# Editing a minibinder against a thiosulfate sulfurtransferase

A tyrosine, with its broad ring and hydrogen-bonding hydroxyl, is the landmark of this site on a thiosulfate sulfurtransferase from Eubacteriales. The target sequence, which may be one domain of the protein, is: MSRKSGESMELRLIGADQVDRFIRQGNCVLVDLRRPSDFGKKHLLGARNIPYSRLNDFIQTLPKNRPILLYCDRGSASLLAGKQLSQLGMEVISVIGGISAYRGKYLVK

The 91-residue minibinder began as: DSLAEARREAIKFIEDSLSFAREQLEIFRKQRDPEAIRRAERALKYFEEALEEAKKMEDEEKLDKELDEAEDAMDKFLRFVFKKERERRRQ

The predicted pose of the binder on its target:
Amino acid sequence: MSRKSGESMELRLIGADQVDRFIRQGNCVLVDLRRPSDFGKKHLLGARNIPYSRLNDFIQTLPKNRPILLYCDRGSASLLAGKQLSQLGMEVISVIGGISAYRGKYLVK
Amino acid sequence: DSLAEARREAIKFIEDSLSFAREQLEIFRKQRDPEAIRRAERALKYFEEALEEAKKMEDEEKLDKELDEAEDAMDKFLRFVFKKERERRRQ
Repeated sequence: MSRKSGESMELRLIGADQVDRFIRQGNCVLVDLRRPSDFGKKHLLGARNIPYSRLNDFIQTLPKNRPILLYCDRGSASLLAGKQLSQLGMEVISVIGGISAYRGKYLVK
Repeated sequence: DSLAEARREAIKFIEDSLSFAREQLEIFRKQRDPEAIRRAERALKYFEEALEEAKKMEDEEKLDKELDEAEDAMDKFLRFVFKKERERRRQ
């Protein structure tokens, strides 16, 4: 049996340095869990803003057949949300360190 | 109203953080890691107190600050949890 510390096979953690690969592939739905004001200042290219507290209201609008890449400011909210969504059977990727650790080329306004 | 939304945001995050810390405490107890147990207990105490404060706050700006502080505390705890997982995988 695999030694995974509480992670389901549908929840994957990646470092912020891995994010550009997922954006280039274009097969993930990117979800920004930060407040709209933070999103408006800058965000990852193609991300949809669904604030953490509103995620349950909008789950049904997320495609079920594509991986969901979640990020927030530092990674804590995206980890918690990722655990919740993966328990619903969704394929979820959470970004460790969030946008604060992101140093790639897809940061847009 | 914006005060109610700020309270909902803070309480939701802090309650979920409590649940995560409780889960990690049980994992660390099974692993018999005293440092990790103590760290998880400190996180639990912090989030329990933060929840009580968020319920009492009547100022949107103070609720936003409480949420920001809780997010910072969770970031630090998550980095600790991830460091422990990496150390085990490196073995």

All structures and binding outcomes here came from computer modelling, and none was measured.

At the start, the binder's first helix set K12, F13 and D16 against that tyrosine, target Y52. Binder F13, F20, M74 and L78 covered a target helix running through S76, A77, L79, L80 and K83, while binder D68 and D72 formed salt bridges with target R74. Each edit was made on the best design so far, called the working design.

## 1. M74L

With M74L, predicted binding persisted unchanged relative to the working design. In the binder's third helix, methionine had rested on target L80, and leucine touched both L80 and S76. Binder E9 also lost its hydrogen bonds to target S53. Either hydrophobic side chain seemed adequate, and methionine stayed.

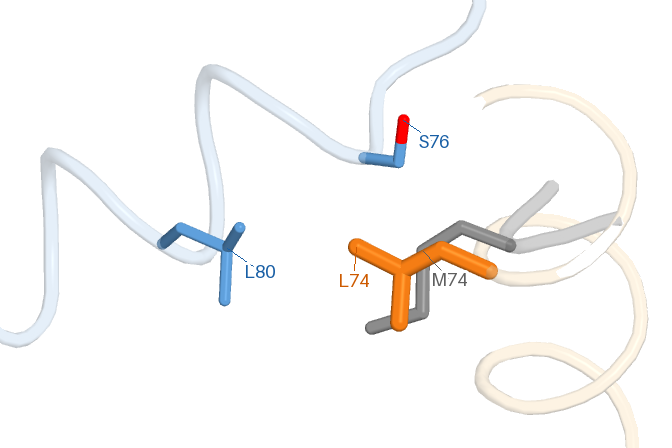
M74L beside target S76 and L80, with the old side chain gray, the new one orange and target residues blue. Throughout, dashed lines are the polar contacts of just the one model drawn; the text counts only contacts that most of the models share.

## 2. D72R

On this prediction, D72R made binding about the same. The edit replaced a third-helix salt bridge to target R74 with two positive charges close together. That would usually be unfavorable, so the bridge probably contributed little. Aspartate remained.

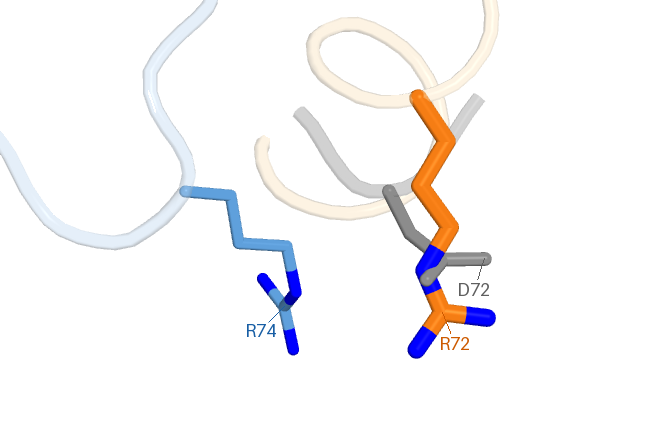
D72R near target R74.

## 3. D72A

The computed call for D72A was that binding stayed flat. Alanine gave up the same bridge and made no lasting contact of its own. Together with the arginine result, this suggested that position 72 did not need a charge. The edit was not kept.

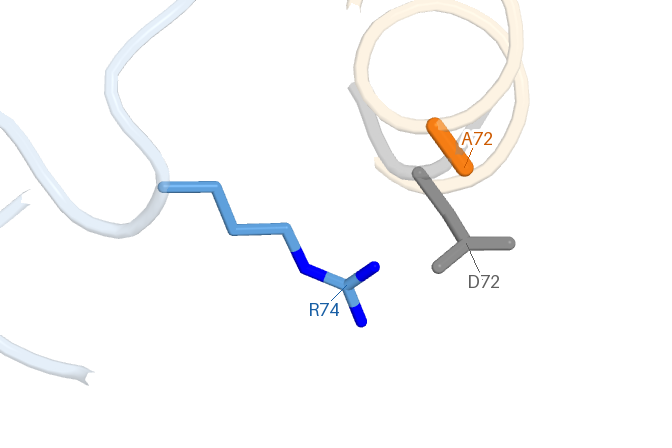
D72A near target R74.

## 4. F20L

F20L held predicted binding steady against the working design. Leucine in the first helix reached the same target residues as phenylalanine, L80 and K83, although contacts shifted around binder E9 and K12. An aromatic ring appeared optional here, but phenylalanine stayed.

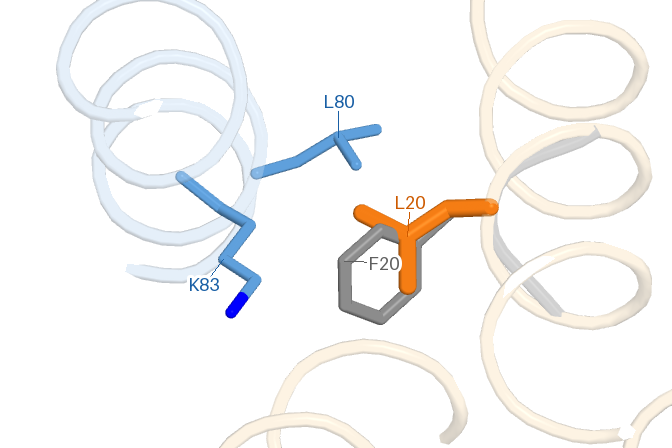
F20L beside target L80 and K83, with the old binder laid onto the new pose.

## 5. Q31H

As a result of Q31H, predicted affinity rose. Neither glutamine nor histidine at this first-helix position made consistent contact with the target, so the contacts did not explain the gain. H31 entered the working design.

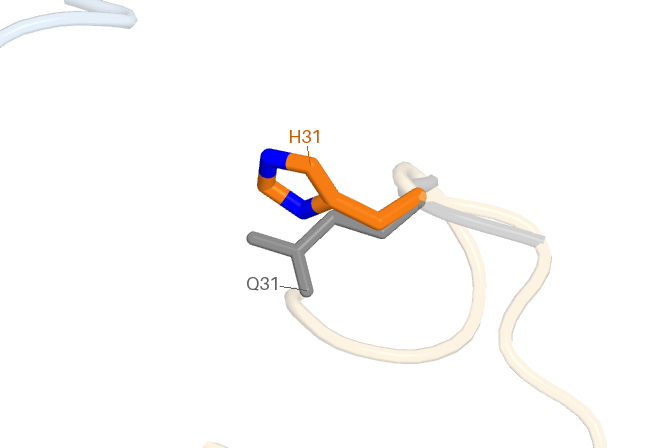
Q31H, with the old binder laid onto the new pose and no target residue close enough to draw.

## 6. E9G

With E9G, modelled binding improved on the working design. Glutamate in the first helix had leaned on target R35 and S53 and hydrogen-bonded to S53, whereas glycine only grazed Y52 and S53. Elsewhere, binder K12 gained a hydrogen bond to target Q84, and binder E23 a salt bridge to K83. Removing a long side chain may have let the helix settle more comfortably. G9 was carried forward.

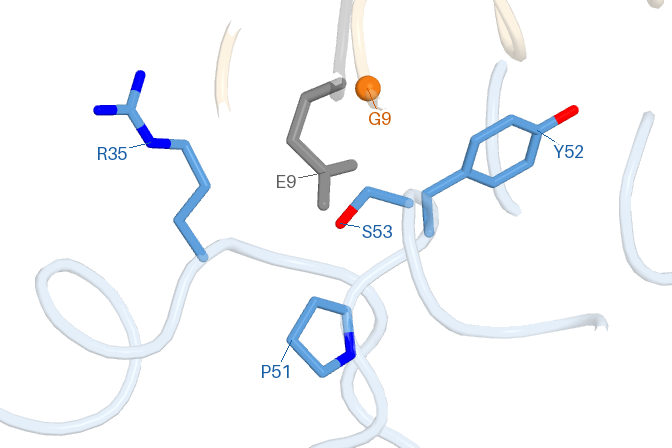
E9G near target R35, P51, Y52 and S53.

## 7. D75E

On this prediction, D75E weakened binding. Aspartate in the third helix had only brushed target R74 and S76. The longer glutamate lay against S76, and other contacts appeared, but binder K12 lost its bond to target Q84. Extra reach with an acidic tip apparently did not suit this spot, and the edit was dropped.

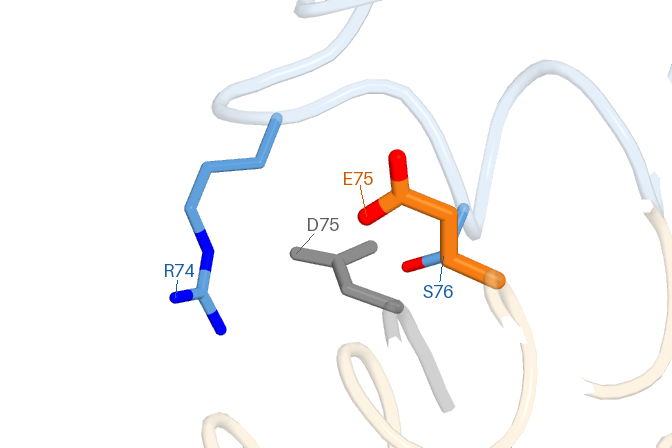
D75E near target R74 and S76.

## 8. E23Y

The computed call for E23Y was that binding fell sharply. Glutamate in the first helix had paired with target K83, while tyrosine found no stable partner. The bond from binder K12 to target Q84 also disappeared. Losing the charge pair was a plausible cause, and glutamate stayed.

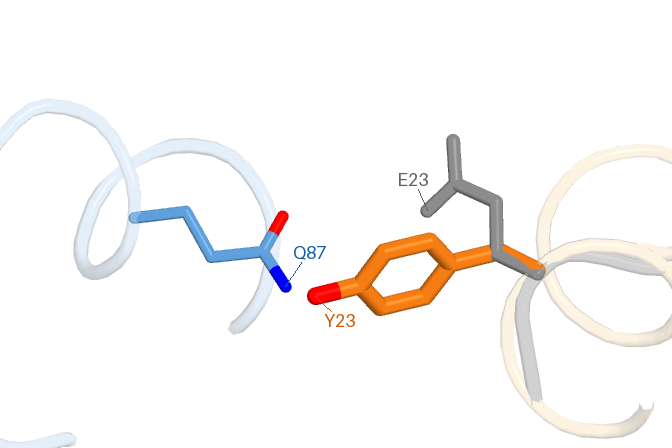
E23Y near target Q87, with the old binder laid onto the new pose.

## 9. F82M

F82M left predicted binding level with the working design. Late in the third helix, phenylalanine had touched target L13 and L79. Methionine kept only L13, while binder F20 picked up L79, perhaps compensating. The edit was not adopted.

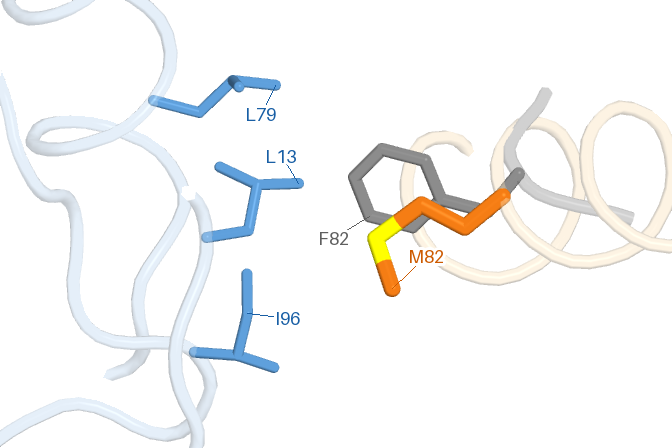
F82M near target L13, L79 and I96.

## 10. D75W

As a result of D75W, the binder gained predicted affinity. Where aspartate had hardly met the target, tryptophan lay against R74 and I96, and its backbone hydrogen-bonded to target S76. A broad ring can cover both an arginine side chain and a hydrophobic neighbor, which glutamate could not offer. W75 joined the working design.

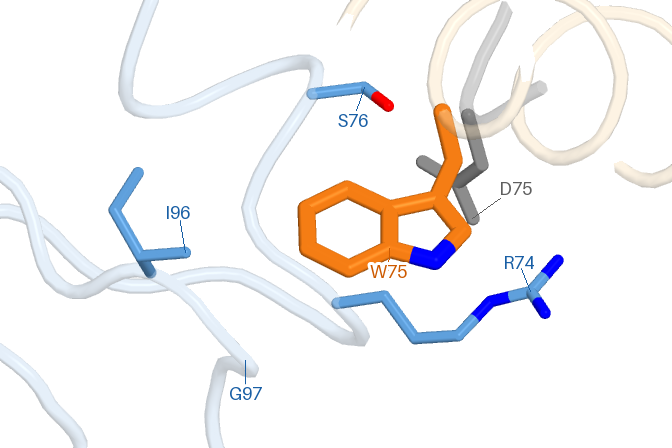
D75W among target R74, S76, I96 and G97.

## 11. E23N

With E23N, modelled binding deteriorated relative to the working design. Neutral asparagine lost the salt bridge to target K83, and binder K12 again let go of target Q84. A bulky replacement and a small polar one had now both fared worse, pointing to the negative charge as the useful feature. E23 was retained.

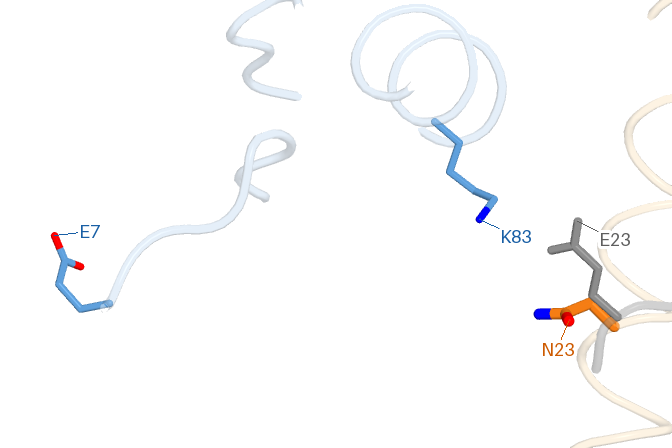
E23N near target E7 and K83.

## 12. L67Q

On this prediction, L67Q made binding much stronger. Leucine in the third helix had made no regular target contact, and glutamine only skimmed target R35 and Y52. The new contacts arose on the first helix: binder E5 hydrogen-bonded to target S53 and rested on R54, while binder K12 reached target L55. The benefit may therefore have been indirect, through how the helices sat on the site. Q67 was kept.

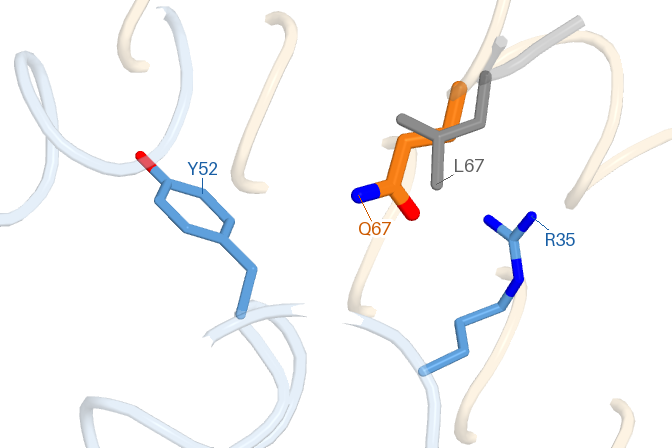
L67Q near target R35 and Y52.

## 13. E26A

The computed call for E26A was that binding stayed about level. Neither side chain at this first-helix position engaged the target. Unlike nearby binder E23, this glutamate had no target partner to lose. The working design stayed as it was.

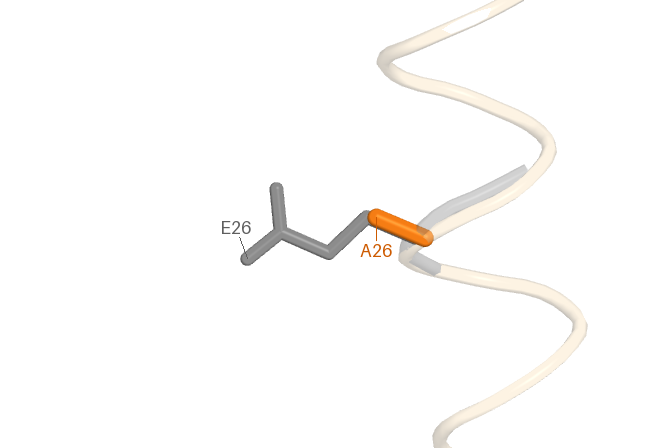
E26A, with no target residue close enough to draw.

## 14. W75Q

W75Q left predicted binding far below that of the working design. Tryptophan had covered target R74, G75 and I96. Glutamine touched R74 and S76 and hydrogen-bonded to the R74 backbone, but gave up G75 and I96. As with the two acids, a polar side chain seemed a poor substitute for the broad ring. W75 stayed.

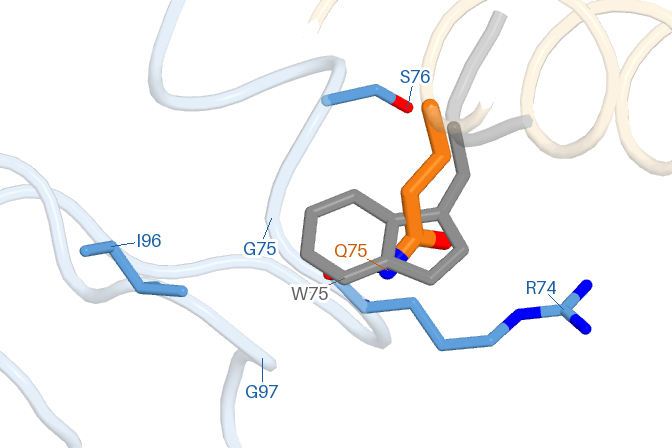
W75Q among target R74, G75, S76, I96 and G97.

## 15. K12R

As a result of K12R, predicted affinity was lost. Lysine in the first helix had lain along target Y52 and L55 while hydrogen-bonding to Q84. Arginine kept Y52 and Q84 and added a bond to the Y52 backbone, but lost L55. With the charge unchanged, lysine's slimmer shape may have been the better fit, and it was retained.

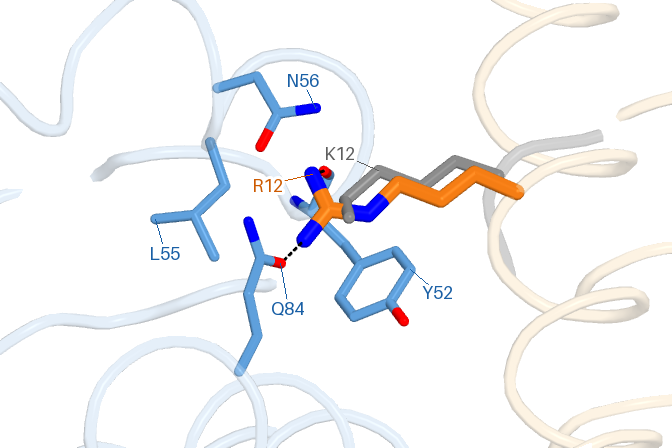
K12R near target Y52, L55, N56 and Q84.

## 16. G9Q

With G9Q, modelled binding deteriorated greatly against the working design. Where glycine had scarcely touched, glutamine pressed on target R35, P51 and Y52 and hydrogen-bonded to L33, Y52 and S53. However, the binder moved on the target: its E5 lost R54, and its K12 lost L55 and Q84. As with the original glutamate, a long side chain seemed to win local bonds at the expense of overall fit. Glycine stayed.

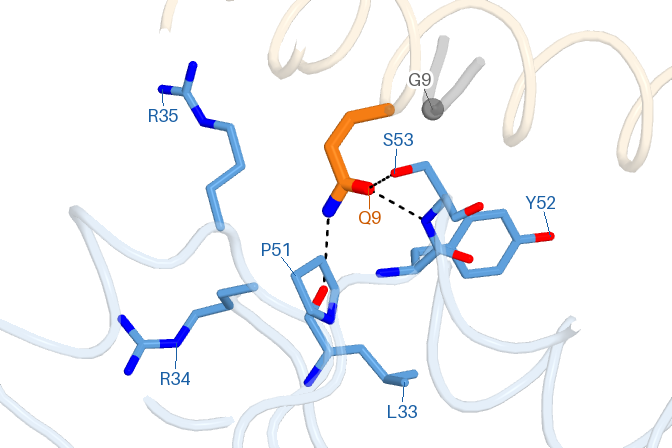
G9Q among target L33, R34, R35, P51, Y52 and S53.

## 17. L78I

On this prediction, L78I made no appreciable difference to binding. Both isomers in the third helix sat against target S76 and L79, and binder W75 gained a backbone hydrogen bond to S76. The patch appeared to accept either branching pattern, and leucine remained.

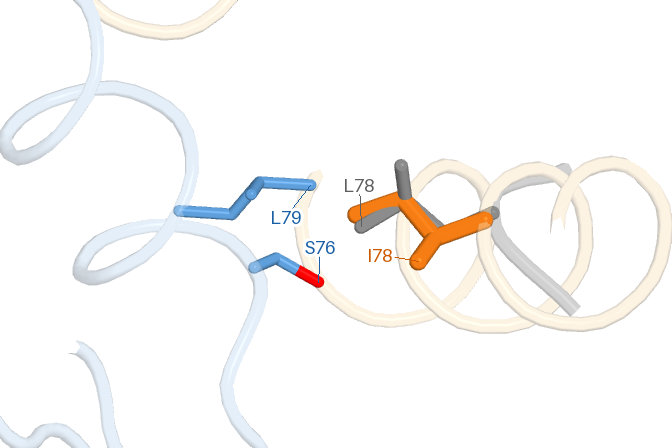
L78I beside target S76 and L79.

## 18. D59S

The computed call for D59S was flat binding. This position lay in a binder loop, where neither residue held a target contact, so there was little at the interface to change. The edit was not carried forward.

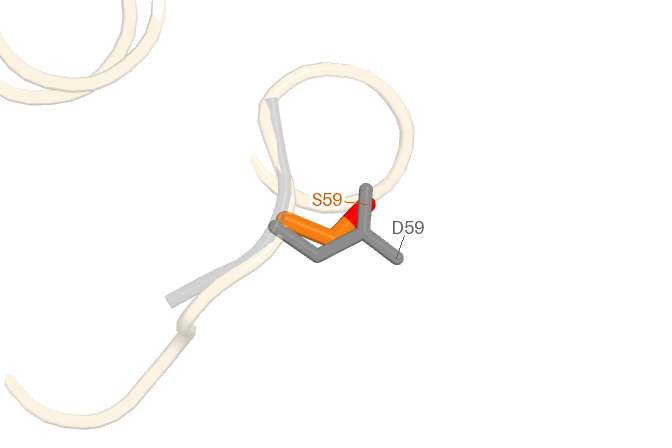
D59S, with no target residue close enough to draw.

## 19. F82R

F82R held predicted binding steady against the working design. Arginine gave up phenylalanine's contacts with target L13 and L79 and only glanced off I96. Since methionine had also been tolerated, this hydrophobic contact probably mattered little. Phenylalanine stayed.

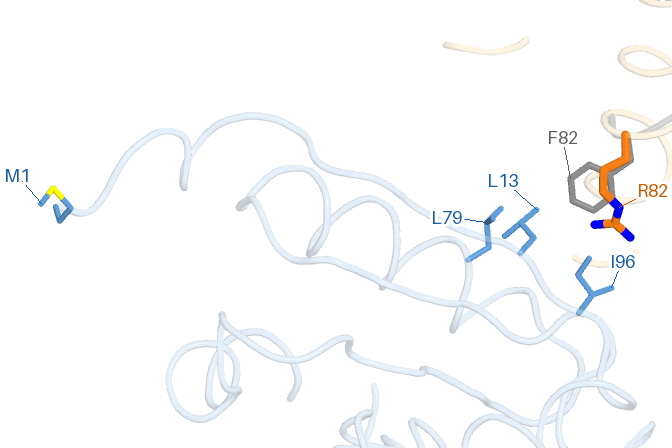
F82R near target M1, L13, L79 and I96.

## The resulting design

The best design was the one from step 12, carrying E9G+Q31H+L67Q+D75W. It was predicted to bind far better than the start, and its interface was modelled with confidence. Its sequence is: DSLAEARRGAIKFIEDSLSFAREQLEIFRKHRDPEAIRRAERALKYFEEALEEAKKMEDEEKLDKEQDEAEDAMWKFLRFVFKKERERRRQ

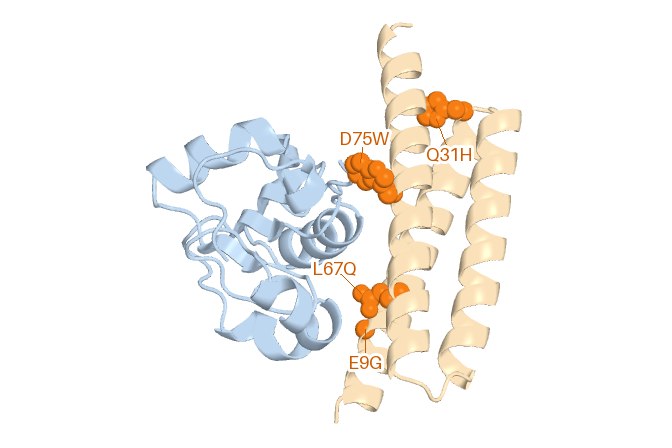
The final complex, with the target pale blue, the binder pale orange and side chains that differ from the start as orange spheres.

## What this target wants from a binder

The predictions favor a large aromatic at binder position 75, covering target R74, G75 and I96. On the first helix they favor glycine at 9, lysine at 12 to span target Y52, L55 and Q84, and an acid at 23 facing target K83. Glutamine at 67 and histidine at 31 were also favored, although direct contacts explained neither.

Binder F13 and D16 met target Y52 in both the starting and final designs, and in the latter binder D64 and D68 paired with target R35, but none of these was edited. Positions 20, 74 and 78 covered the target's S76 to L80 stretch and each accepted another hydrophobic side chain. Positions 72 and 82 tolerated even arginine.

The predictions argue against long polar side chains at 9, acids or glutamine at 75, arginine at 12 and loss of the charge at 23. Added hydrogen bonds were a poor guide on their own: at 9, 12 and 75, they came with weaker predicted binding when other contacts were given up.